# Shaping a nanobody against the flagellar brake protein YcgR

The starting design was a 119-residue nanobody with no reliably predicted position on its target, YcgR from *Thauera aminoaromatica*. Every effect below came from a computer model's assessment of the interface, so neither structures nor outcomes were measured.

Target sequence: MAELSTPSPASPAPLDGGRGDELEKFTLRGARQILQLLQDLITHRGLITAHTGGGHSFMTAVLKVDEERGRVVLDPSPDPQANRRALAAPRLTCVTQLDGIRIQFPLVGLGEGQDKGRPALFAPLPAEMLRLQRREFYRLQVPLAHELSCLLKAEDLARKPVEVSARVIDIGAGGVAVVVPTGAAEFVIGGTLPACRLALPDGEPIELDLEVRNLNRQTQRNGTEQLRVGLRFAALPRAADTRIQRYIFKTERALNAKARGGL

Starting nanobody: DVQLVESGGGLVQAGGSLRLSCAASGFTFSSWAMYWGRQAPGKGREWVSGISSGGGSTAYASSVKGRFTISRDNAKNTLYLQMNNLKPEDTALYYCAKQDWYSGEFPYWGQGTQVTVSS

Structure prediction before any mutation:
Amino acid sequence: MAELSTPSPASPAPLDGGRGDELEKFTLRGARQILQLLQDLITHRGLITAHTGGGHSFMTAVLKVDEERGRVVLDPSPDPQANRRALAAPRLTCVTQLDGIRIQFPLVGLGEGQDKGRPALFAPLPAEMLRLQRREFYRLQVPLAHELSCLLKAEDLARKPVEVSARVIDIGAGGVAVVVPTGAAEFVIGGTLPACRLALPDGEPIELDLEVRNLNRQTQRNGTEQLRVGLRFAALPRAADTRIQRYIFKTERALNAKARGGL
Amino acid sequence: DVQLVESGGGLVQAGGSLRLSCAASGFTFSSWAMYWGRQAPGKGREWVSGISSGGGSTAYASSVKGRFTISRDNAKNTLYLQMNNLKPEDTALYYCAKQDWYSGEFPYWGQGTQVTVSS
């Protein structure tokens, strides 16, 4: 049996690039920019979460760039099943951070082979890489002690209204990510959830409309599956935006103070 | 093994209506949200509409909202798109799609059915 791979609760999920030009200005498409960014990942030995689809991912790293053949070389998983899923996937969505900046890129046409006699995975260089440096894409990982929740007003499978208290796992200027039990409610990408309530500590809940931007399954330690729902704030009032930014600022300062003060 | 087969396209005059169907097989249709997309000549793919697995939640692109209605019949494993008040700019290859919830990508989609709207 392979070692238990327990994803960190803070493991990044892929961003949905399907909602247009918000991400376009952070997208690198120049060959030299892509090569340099990949080289930076190699130099810093950045660990990458490679999402293979079906709710599965594995940890990898870029081992080298073969400029002459236009390929990247990836570290294979020690779990043969993860490698088989990766090779069968139509694309790999790779997510990592470099100096706190989120990096995301697709790999298509993944193949297996050997590099200097050692097993390796190969793919053509990505045609684009996302490098999110703007504050509005920063996502604070919500401390568990805060018990941040968002009450979602949705429908169940029988089209009956349900209210689901969803735990907020990250929050940023443009939205939140929450987790709900699989099957607790019906979601569709592009769907709007009106009059949801975001509970911040030390204040009244914020009433807001949310748009579903992405849906991912996550497996918890006890084997239970839950749904990670990426939600965008729709038409956020200035007062609500101010409260959210204040929460993020205060929480970051508190976390940074603990890190510097010898926690 | 996922198969999605679209039908119901054709030539129609502006202001007319068409109903598209998508026959699904190779997966548990009733457990998945389903989507319609389209691709006009020389343009990229455009998301058109989505419907939750039970049919209780729907979403539409602003360009079609109020004119198109997505629906599903889980007993028949069939997805529908009722298109009313068609415009020449609706001319496209229409396809149904199944999202892979885990990746957020749309690796499963049909071959499409052509809709041509004449002025």
């Amino acid at each position: 049996m392979a070692e238990l791979s327990t994803p960190s609760p803070a493991s990044p999920a892929p961003l949905d690039g399907g909602r247009g030009d918000e991400l376009e200005k952070f997208t690198l498409r120049g060959a030299r920019q892509i090569l340099q960014l990949l080289q930076d990942l190699i130099t810093h030995r950045g660990l990458i979460t490679a999402h293979t689809g079906g709710g599965h991912s594995f940890m990898t790293a870029v081992l080298k760039v073969d400029e002459e053949r236009g390929r990247v070389v990836l570290d294979p998983s020690p779990d043969p099943q993860a490698n088989r899923r990766a090779l069968a996937a139509p694309r790999l969505t790779c997510v990592t951070q470099l100096d706190g900046i989120r990096i995301q890129f697709p790999l298509v046409g993944l193949g297996e082979g050997q590099d200097k006699g050692r097993p390796a995975l190969f793919a053509p260089l990505p045609a684009e890489m996302l490098r999110l440096q703007r504050r509005e894409f920063y996502r604070l990982q919500v401390p568990l002690a805060h018990e941040l929740s968002c009450l979602l007003k949705a429908e169940d499978l029988a089209r009956k209204p349900v209210e689901v208290s969803a735990r907020v796992i990250d929050i940023g200027a443009g939205g939140v990510a929450v987790v709900v039990p699989t099957g607790a409610a019906e979601f569709v990408i592009g769907g709007t959830l009106p009059a949801c309530r975001l509970a911040l500590p030390d204040g009244e809940p914020i009433e807001l409309d949310l748009e579903v931007r992405n849906l991912n399954r996550q497996t918890q330690r006890n084997g239970t599956e839950q749904l990670r729902v990426g939600l965008r704030f729709a038409a956020l009032p200035r007062a609500a935006d101010t409260r959210i930014q204040r929460y993020i600022f205060k929480t970051e300062r508190a976390l940074n103070a603990k890190a510097r003060g010898g926690l | 093994d996922v198969q999605l087969v679209e039908s119901g396209g054709g030539l129609v005059q502006a202001g007319g209506s068409l109903r598209l169907s998508c026959a699904a097989s190779g997966f548990t249709f009733s457990s998945w949200a389903m989507y319609w997309g389209r691709q006009a000549p020389g343009k990229g793919r455009e998301w058109v509409s989505g419907i939750s697995s039970g049919g209780g939640s729907t979403a539409y692109a602003s360009s079609v909202k109020g004119r198109f209605t997505i629906s599903r019949d889980n007993a028949k494993n069939t997805l529908y798109l009722q298109m009313n008040n068609l415009k020449p700019e609706d001319t496209a290859l229409y396809y149904c799609a199944k999202q892979d919830w885990y990746s957020g990508e749309f690796p499963y989609w049909g071959q499409g059915t052509q809709v041509t709207v004449s002025s």

Residues are numbered sequentially along each chain, not by an antibody scheme. All substitutions were made in the binder, each step starting from the best design so far, called the baseline.

## Step 1. W32Y/A33V

Upon W32Y/A33V, the complex was predicted to form just as poorly as before. A smaller aromatic ring and a bulkier neighbour in CDR1 left the nanobody without a dependable placement, and the starting design remained the baseline.

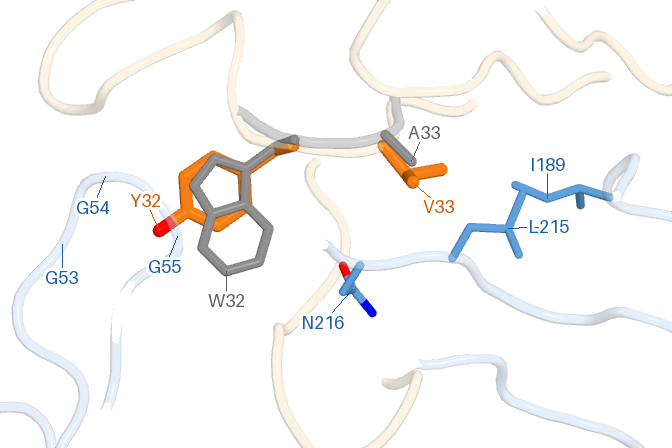
W32Y/A33V, with old side chains in gray, new ones in orange and target residues, including Ile189, Leu215 and Asn216, in blue. Throughout, dashed lines are the polar contacts of just the one model drawn; the text goes by what most predictions agree on, which may be fewer bonds.

## Step 2. W32Y/D100E

Adding W32Y/D100E was expected to make binding tighter, and this became the baseline. The nanobody now had a defined position, yet neither its Tyr32 in CDR1 nor its Glu100 in CDR3 touched the target consistently. Their contacts did not explain the gain.

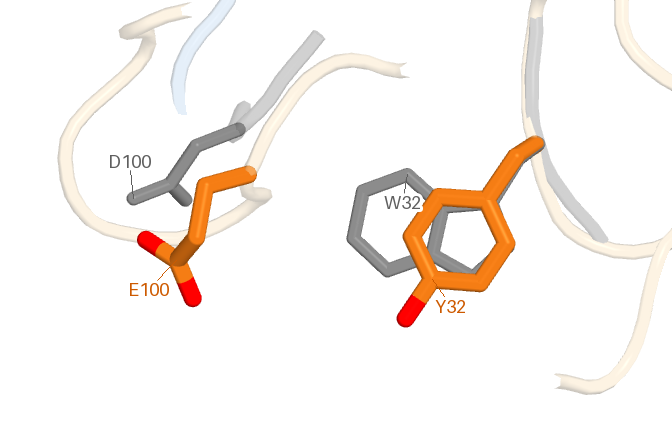
W32Y/D100E, with no target residue near enough to draw.

## Step 3. S103W

The binder with S103W was predicted to bind far less avidly than the baseline and was discarded. Ser103 in CDR3 had only grazed target Asn216, but with tryptophan there the placement became uncertain. The large indole ring may have been difficult to accommodate.

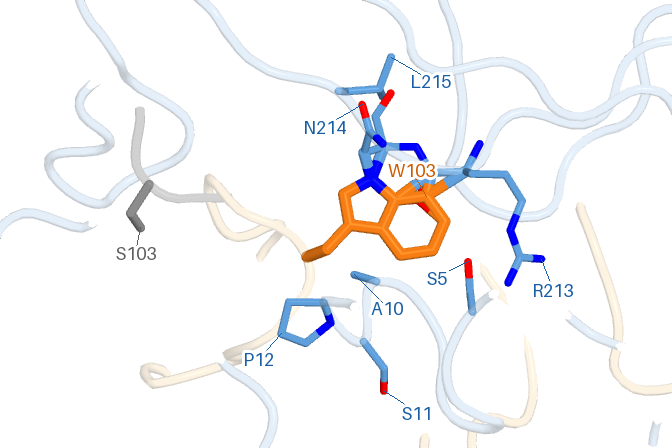
S103W, shown with target residues including Pro12, Arg213, Asn214 and Leu215.

## Step 4. Q99S/E100D/Y102E

Benchmarked against the baseline, Q99S/E100D/Y102E ranked lower for predicted binding and was dropped. In CDR3, Gln99 had brushed target Ile189 and Leu215, while Tyr102 had brushed target Asn216 and Arg217. With three side chains shortened together, no clear docking remained, and no single substitution could be blamed.

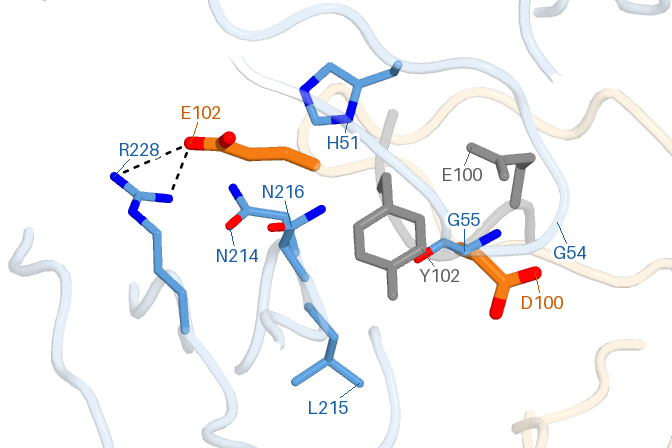
E100D and Y102E, with target residues including Asn214, Leu215 and Asn216.

## Step 5. E100Y/Y102E

Upon E100Y/Y102E, the modelled complex formed slightly less readily, so the baseline stood. The binder shifted: its Tyr100 lightly touched target Leu215, its Glu102 skimmed target Gly54, Gly55 and Asn216, and its Trp101 settled against target Leu227. This added hydrophobic contact brought no net gain.

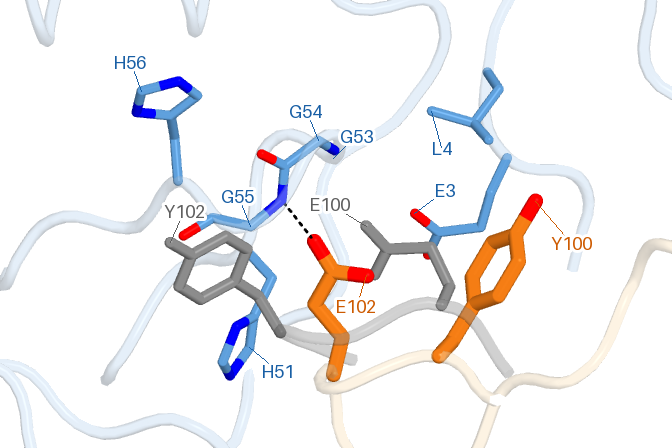
E100Y/Y102E, with target residues including His51, Gly54 and Gly55.

## Step 6. G55S/E100D

Adding G55S/E100D tightened predicted binding, giving a new baseline. In CDR2, Gly55 had hydrogen-bonded through its backbone to target Arg159, and Ser55 reached target Glu186 as well. As the binder shifted, its Gly56 gained a backbone bond to Glu186, its Ser53 lost one, and its Ser57 leaned on that glutamate.

Backbone NH groups suit a carboxylate, so CDR2 may have cradled Glu186 better. The restored binder Asp100 made no lasting contact, although an indirect contribution remained possible.

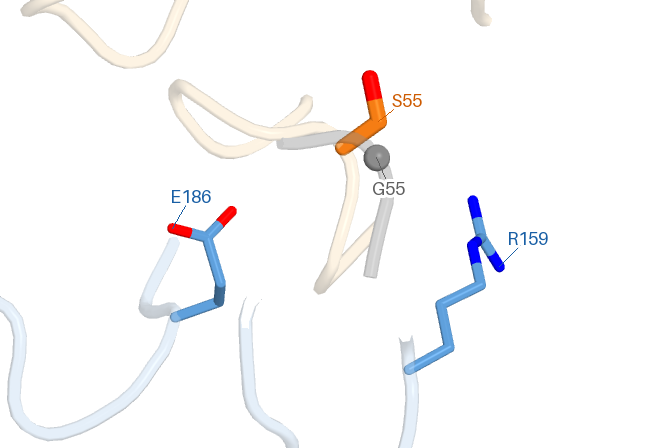
G55S, with target Arg159 and Glu186.

## Step 7. S55G/D100T/Y102E

The binder with S55G/D100T/Y102E was expected to bind far less avidly, and the baseline stayed. Binder Tyr102 had rested against target Arg217 and hydrogen-bonded to target Glu225 and, through its backbone, Asn216. The variant could not be placed reliably, leaving the cause unresolved.

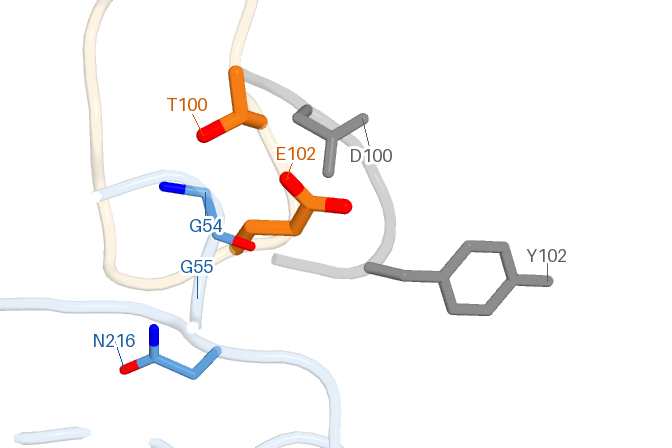
D100T and Y102E, with target Gly54, Gly55 and Asn216.

## Step 8. S55G/Q99E/Y102E

Against the baseline, S55G/Q99E/Y102E ranked far lower for computed binding and was rejected. Its docking was again uncertain. Binder Gln99 had hydrogen-bonded to the backbone of target Leu215. Glutamate lacks glutamine's hydrogen-bond donor, a plausible liability that this triple substitution did not isolate.

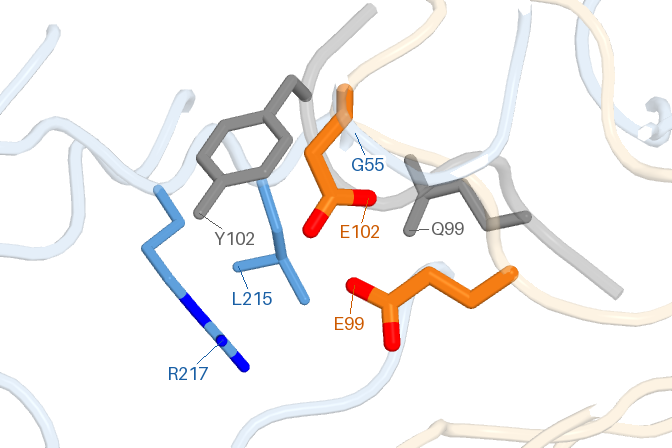
Q99E and Y102E, with target Gly55, Leu215 and Arg217.

## Step 9. S55G/G104S

Upon S55G/G104S, the complex was predicted to form far less readily, leaving the baseline unchanged. Gly104 in CDR3 had lightly touched target Leu215 and Asn216, whereas the variant had no trustworthy placement. The loop may have needed glycine's small size or flexibility at 104, although CDR2 changed too.

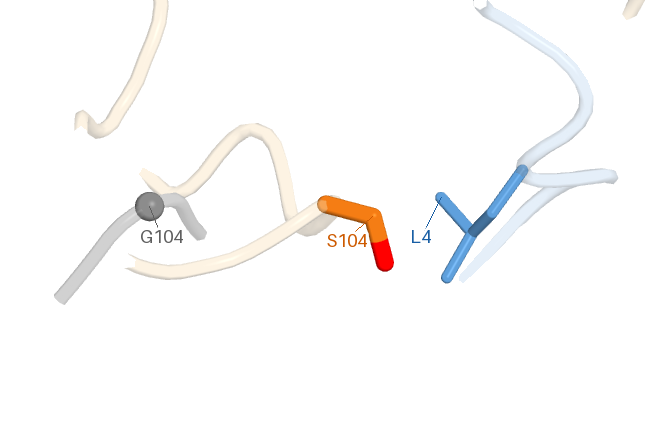
G104S, with target Leu4.

## Step 10. G54S/S55G

Adding G54S/S55G made little difference to predicted binding, and the baseline was kept. Binder Ser54 retained glycine's backbone bond to target Glu186, adding a side-chain bond to it and a backbone bond to target Arg159. Meanwhile, binder position 55 lost its bonds to both, and Gly56 and Ser57 lost their hold on Glu186. Gains and losses along CDR2 apparently cancelled.

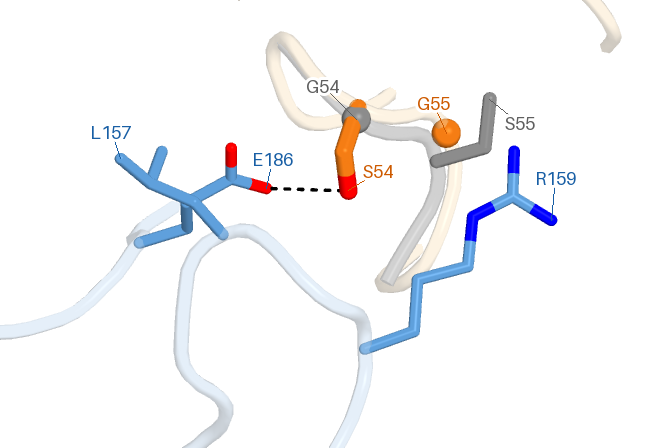
G54S/S55G, with target Leu157, Arg159 and Glu186.

## Step 11. S55G/Y102E/S103V

The binder with S55G/Y102E/S103V was predicted to bind far more avidly and became the baseline. Its Gly55 kept the backbone bonds to target Arg159 and Glu186, so these did not require serine. Its Glu102 kept only the backbone bond to target Asn216, while its Val103 traded a similar bond for glancing contacts with target Gln97, Arg102 and Asn216.

The binder also moved, laying Trp101 against target Leu215 and Leu227 and pairing its Gly104 backbone with that of Leu215. This closer fit along a target strand may explain the gain. S55G and Y102E had both appeared in much poorer variants, showing how strongly outcomes depended on the combination.

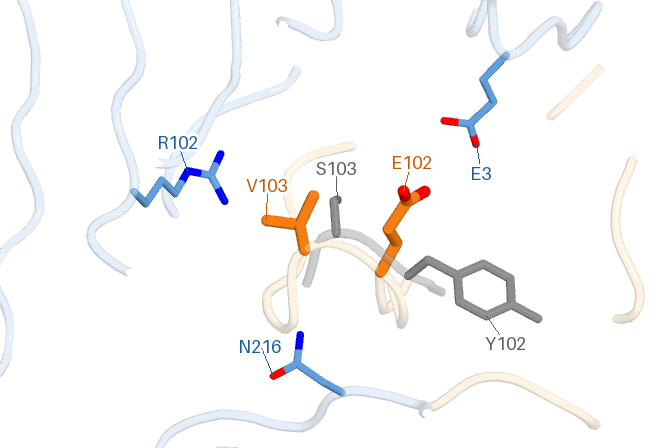
Y102E and S103V, with target Glu3, Arg102 and Asn216.

## Step 12. G50V/S52N/Q99Y/D100Y

Compared with the baseline, G50V/S52N/Q99Y/D100Y ranked far lower for predicted binding and was set aside. Binder Ser52 and Gln99 had hydrogen-bonded to target Glu186 and Leu215, respectively, while binder Gly50 and Asp100 had just reached target Val188 and Leu215. No convincing placement survived, perhaps because four larger side chains crowded the interface.

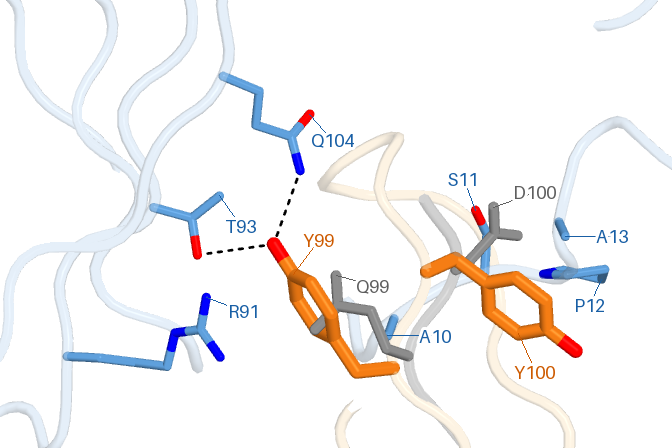
Q99Y and D100Y, with target residues including Pro12, Arg91 and Gln104.

## Step 13. A59T/W101Y/V103S/E105T

Upon A59T/W101Y/V103S/E105T, the modelled complex formed more readily, and all four substitutions were carried forward. In CDR2, Ala59 had simply rested on target Gly190. Thr59 also hydrogen-bonded to its backbone and reached target Gly191. Binder Tyr101 preserved tryptophan's packing against target Leu215, Arg217 and Leu227 and its backbone pairing with Arg217, and added contact with Asn216.

In the shifted complex, binder Gln99 pressed against target Leu215, while binder Ser103 and Thr105 only grazed the target. The salt bridges from binder Glu105 to target Arg102 and Arg134 disappeared, so they seemed dispensable in this combination.

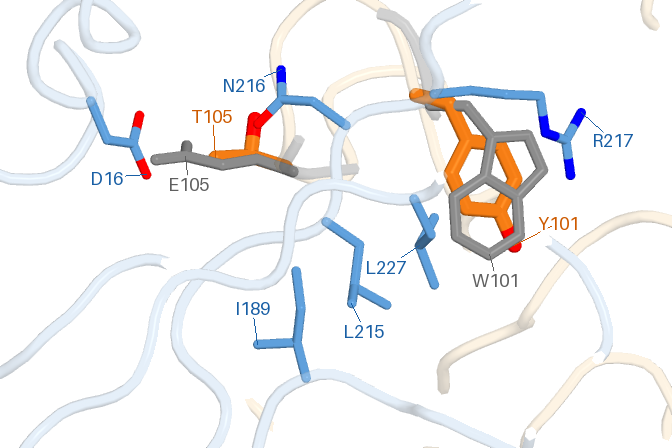
W101Y and E105T, with target residues including Ile189, Leu215, Arg217 and Leu227.

## Step 14. T59H

Adding T59H was expected to weaken binding, so threonine stayed. Histidine lay against target Val188 and Gly191 but lacked the hydrogen bond to Gly190. The binder shifted, its Ser53 replacing Ser52 at target Glu186 and its Ser31 losing a backbone bond to target Arg217. A compact hydroxyl-bearing side chain probably suited this glycine-rich surface better than a ring.

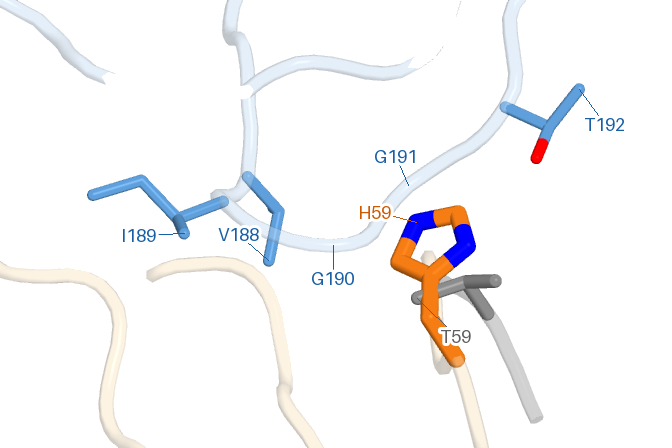
T59H, with target Val188 through Thr192.

## Step 15. G50T/T59A

The binder with G50T/T59A was predicted to bind far less avidly and was not retained. Its Thr50 gained packing against target Val188 and Ile189 and a hydrogen bond to the Ile189 backbone, but its Ala59 lost the bond to target Gly190.

The binder moved, again losing the Ser31 and Ser52 bonds as Ser53 engaged target Glu186, and its Tyr35 came away from target Val188. New local contacts seemingly came at the expense of the wider fit, although neither substitution was tested alone.

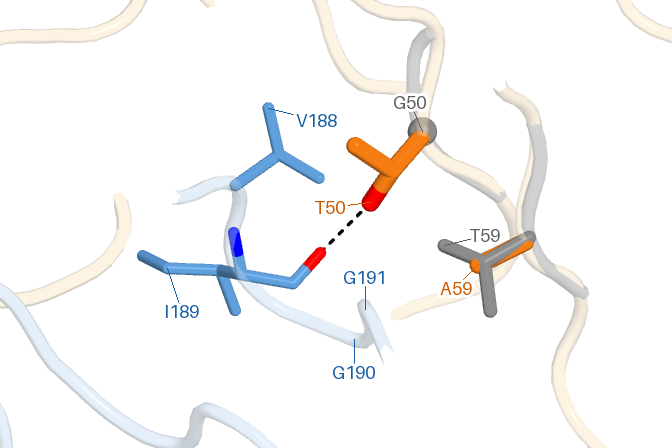
G50T/T59A, with target Val188 through Gly191.

## The final design and what the target wants

The best design came from step 13. It differed from the start by W32Y/A59T/W101Y/Y102E/E105T, ranked far higher for predicted binding and had a confidently modelled interface.

Final nanobody: DVQLVESGGGLVQAGGSLRLSCAASGFTFSSYAMYWGRQAPGKGREWVSGISSGGGSTTYASSVKGRFTISRDNAKNTLYLQMNNLKPEDTALYYCAKQDYESGTFPYWGQGTQVTVSS

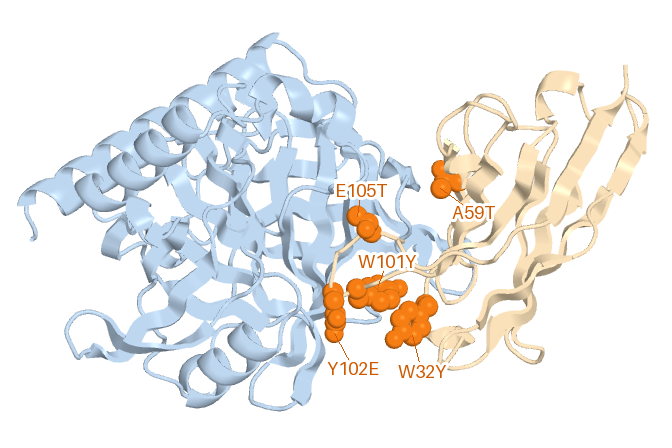
The final complex, with the target pale blue, the binder pale orange and side chains differing from the start as orange spheres.

The predictions favored a CDR3 lying along target Leu215 to Arg217, with an aromatic residue at binder position 101, glutamine at 99 and backbone bonds from 101, 102 and Gly104, supported by Ser31 in CDR1. They also favored small CDR2 residues, Ser52 and Gly54 through Ser57, around target Glu186 and Arg159. Along target Val188 to Gly191, binder Tyr35 and Phe106 supplied aromatic packing, while the Tyr35 and Thr59 hydroxyls bonded to the target backbone.

The predictions disfavored tryptophan at binder position 103 and histidine at 59. Evidence from combined substitutions also argued against enlarging Gly50, Ser52 or Gly104, or replacing Gln99. Overall, they favored side chains that let the loops approach closely enough for backbone hydrogen bonds, with aromatic rings covering the neighbouring hydrophobic residues.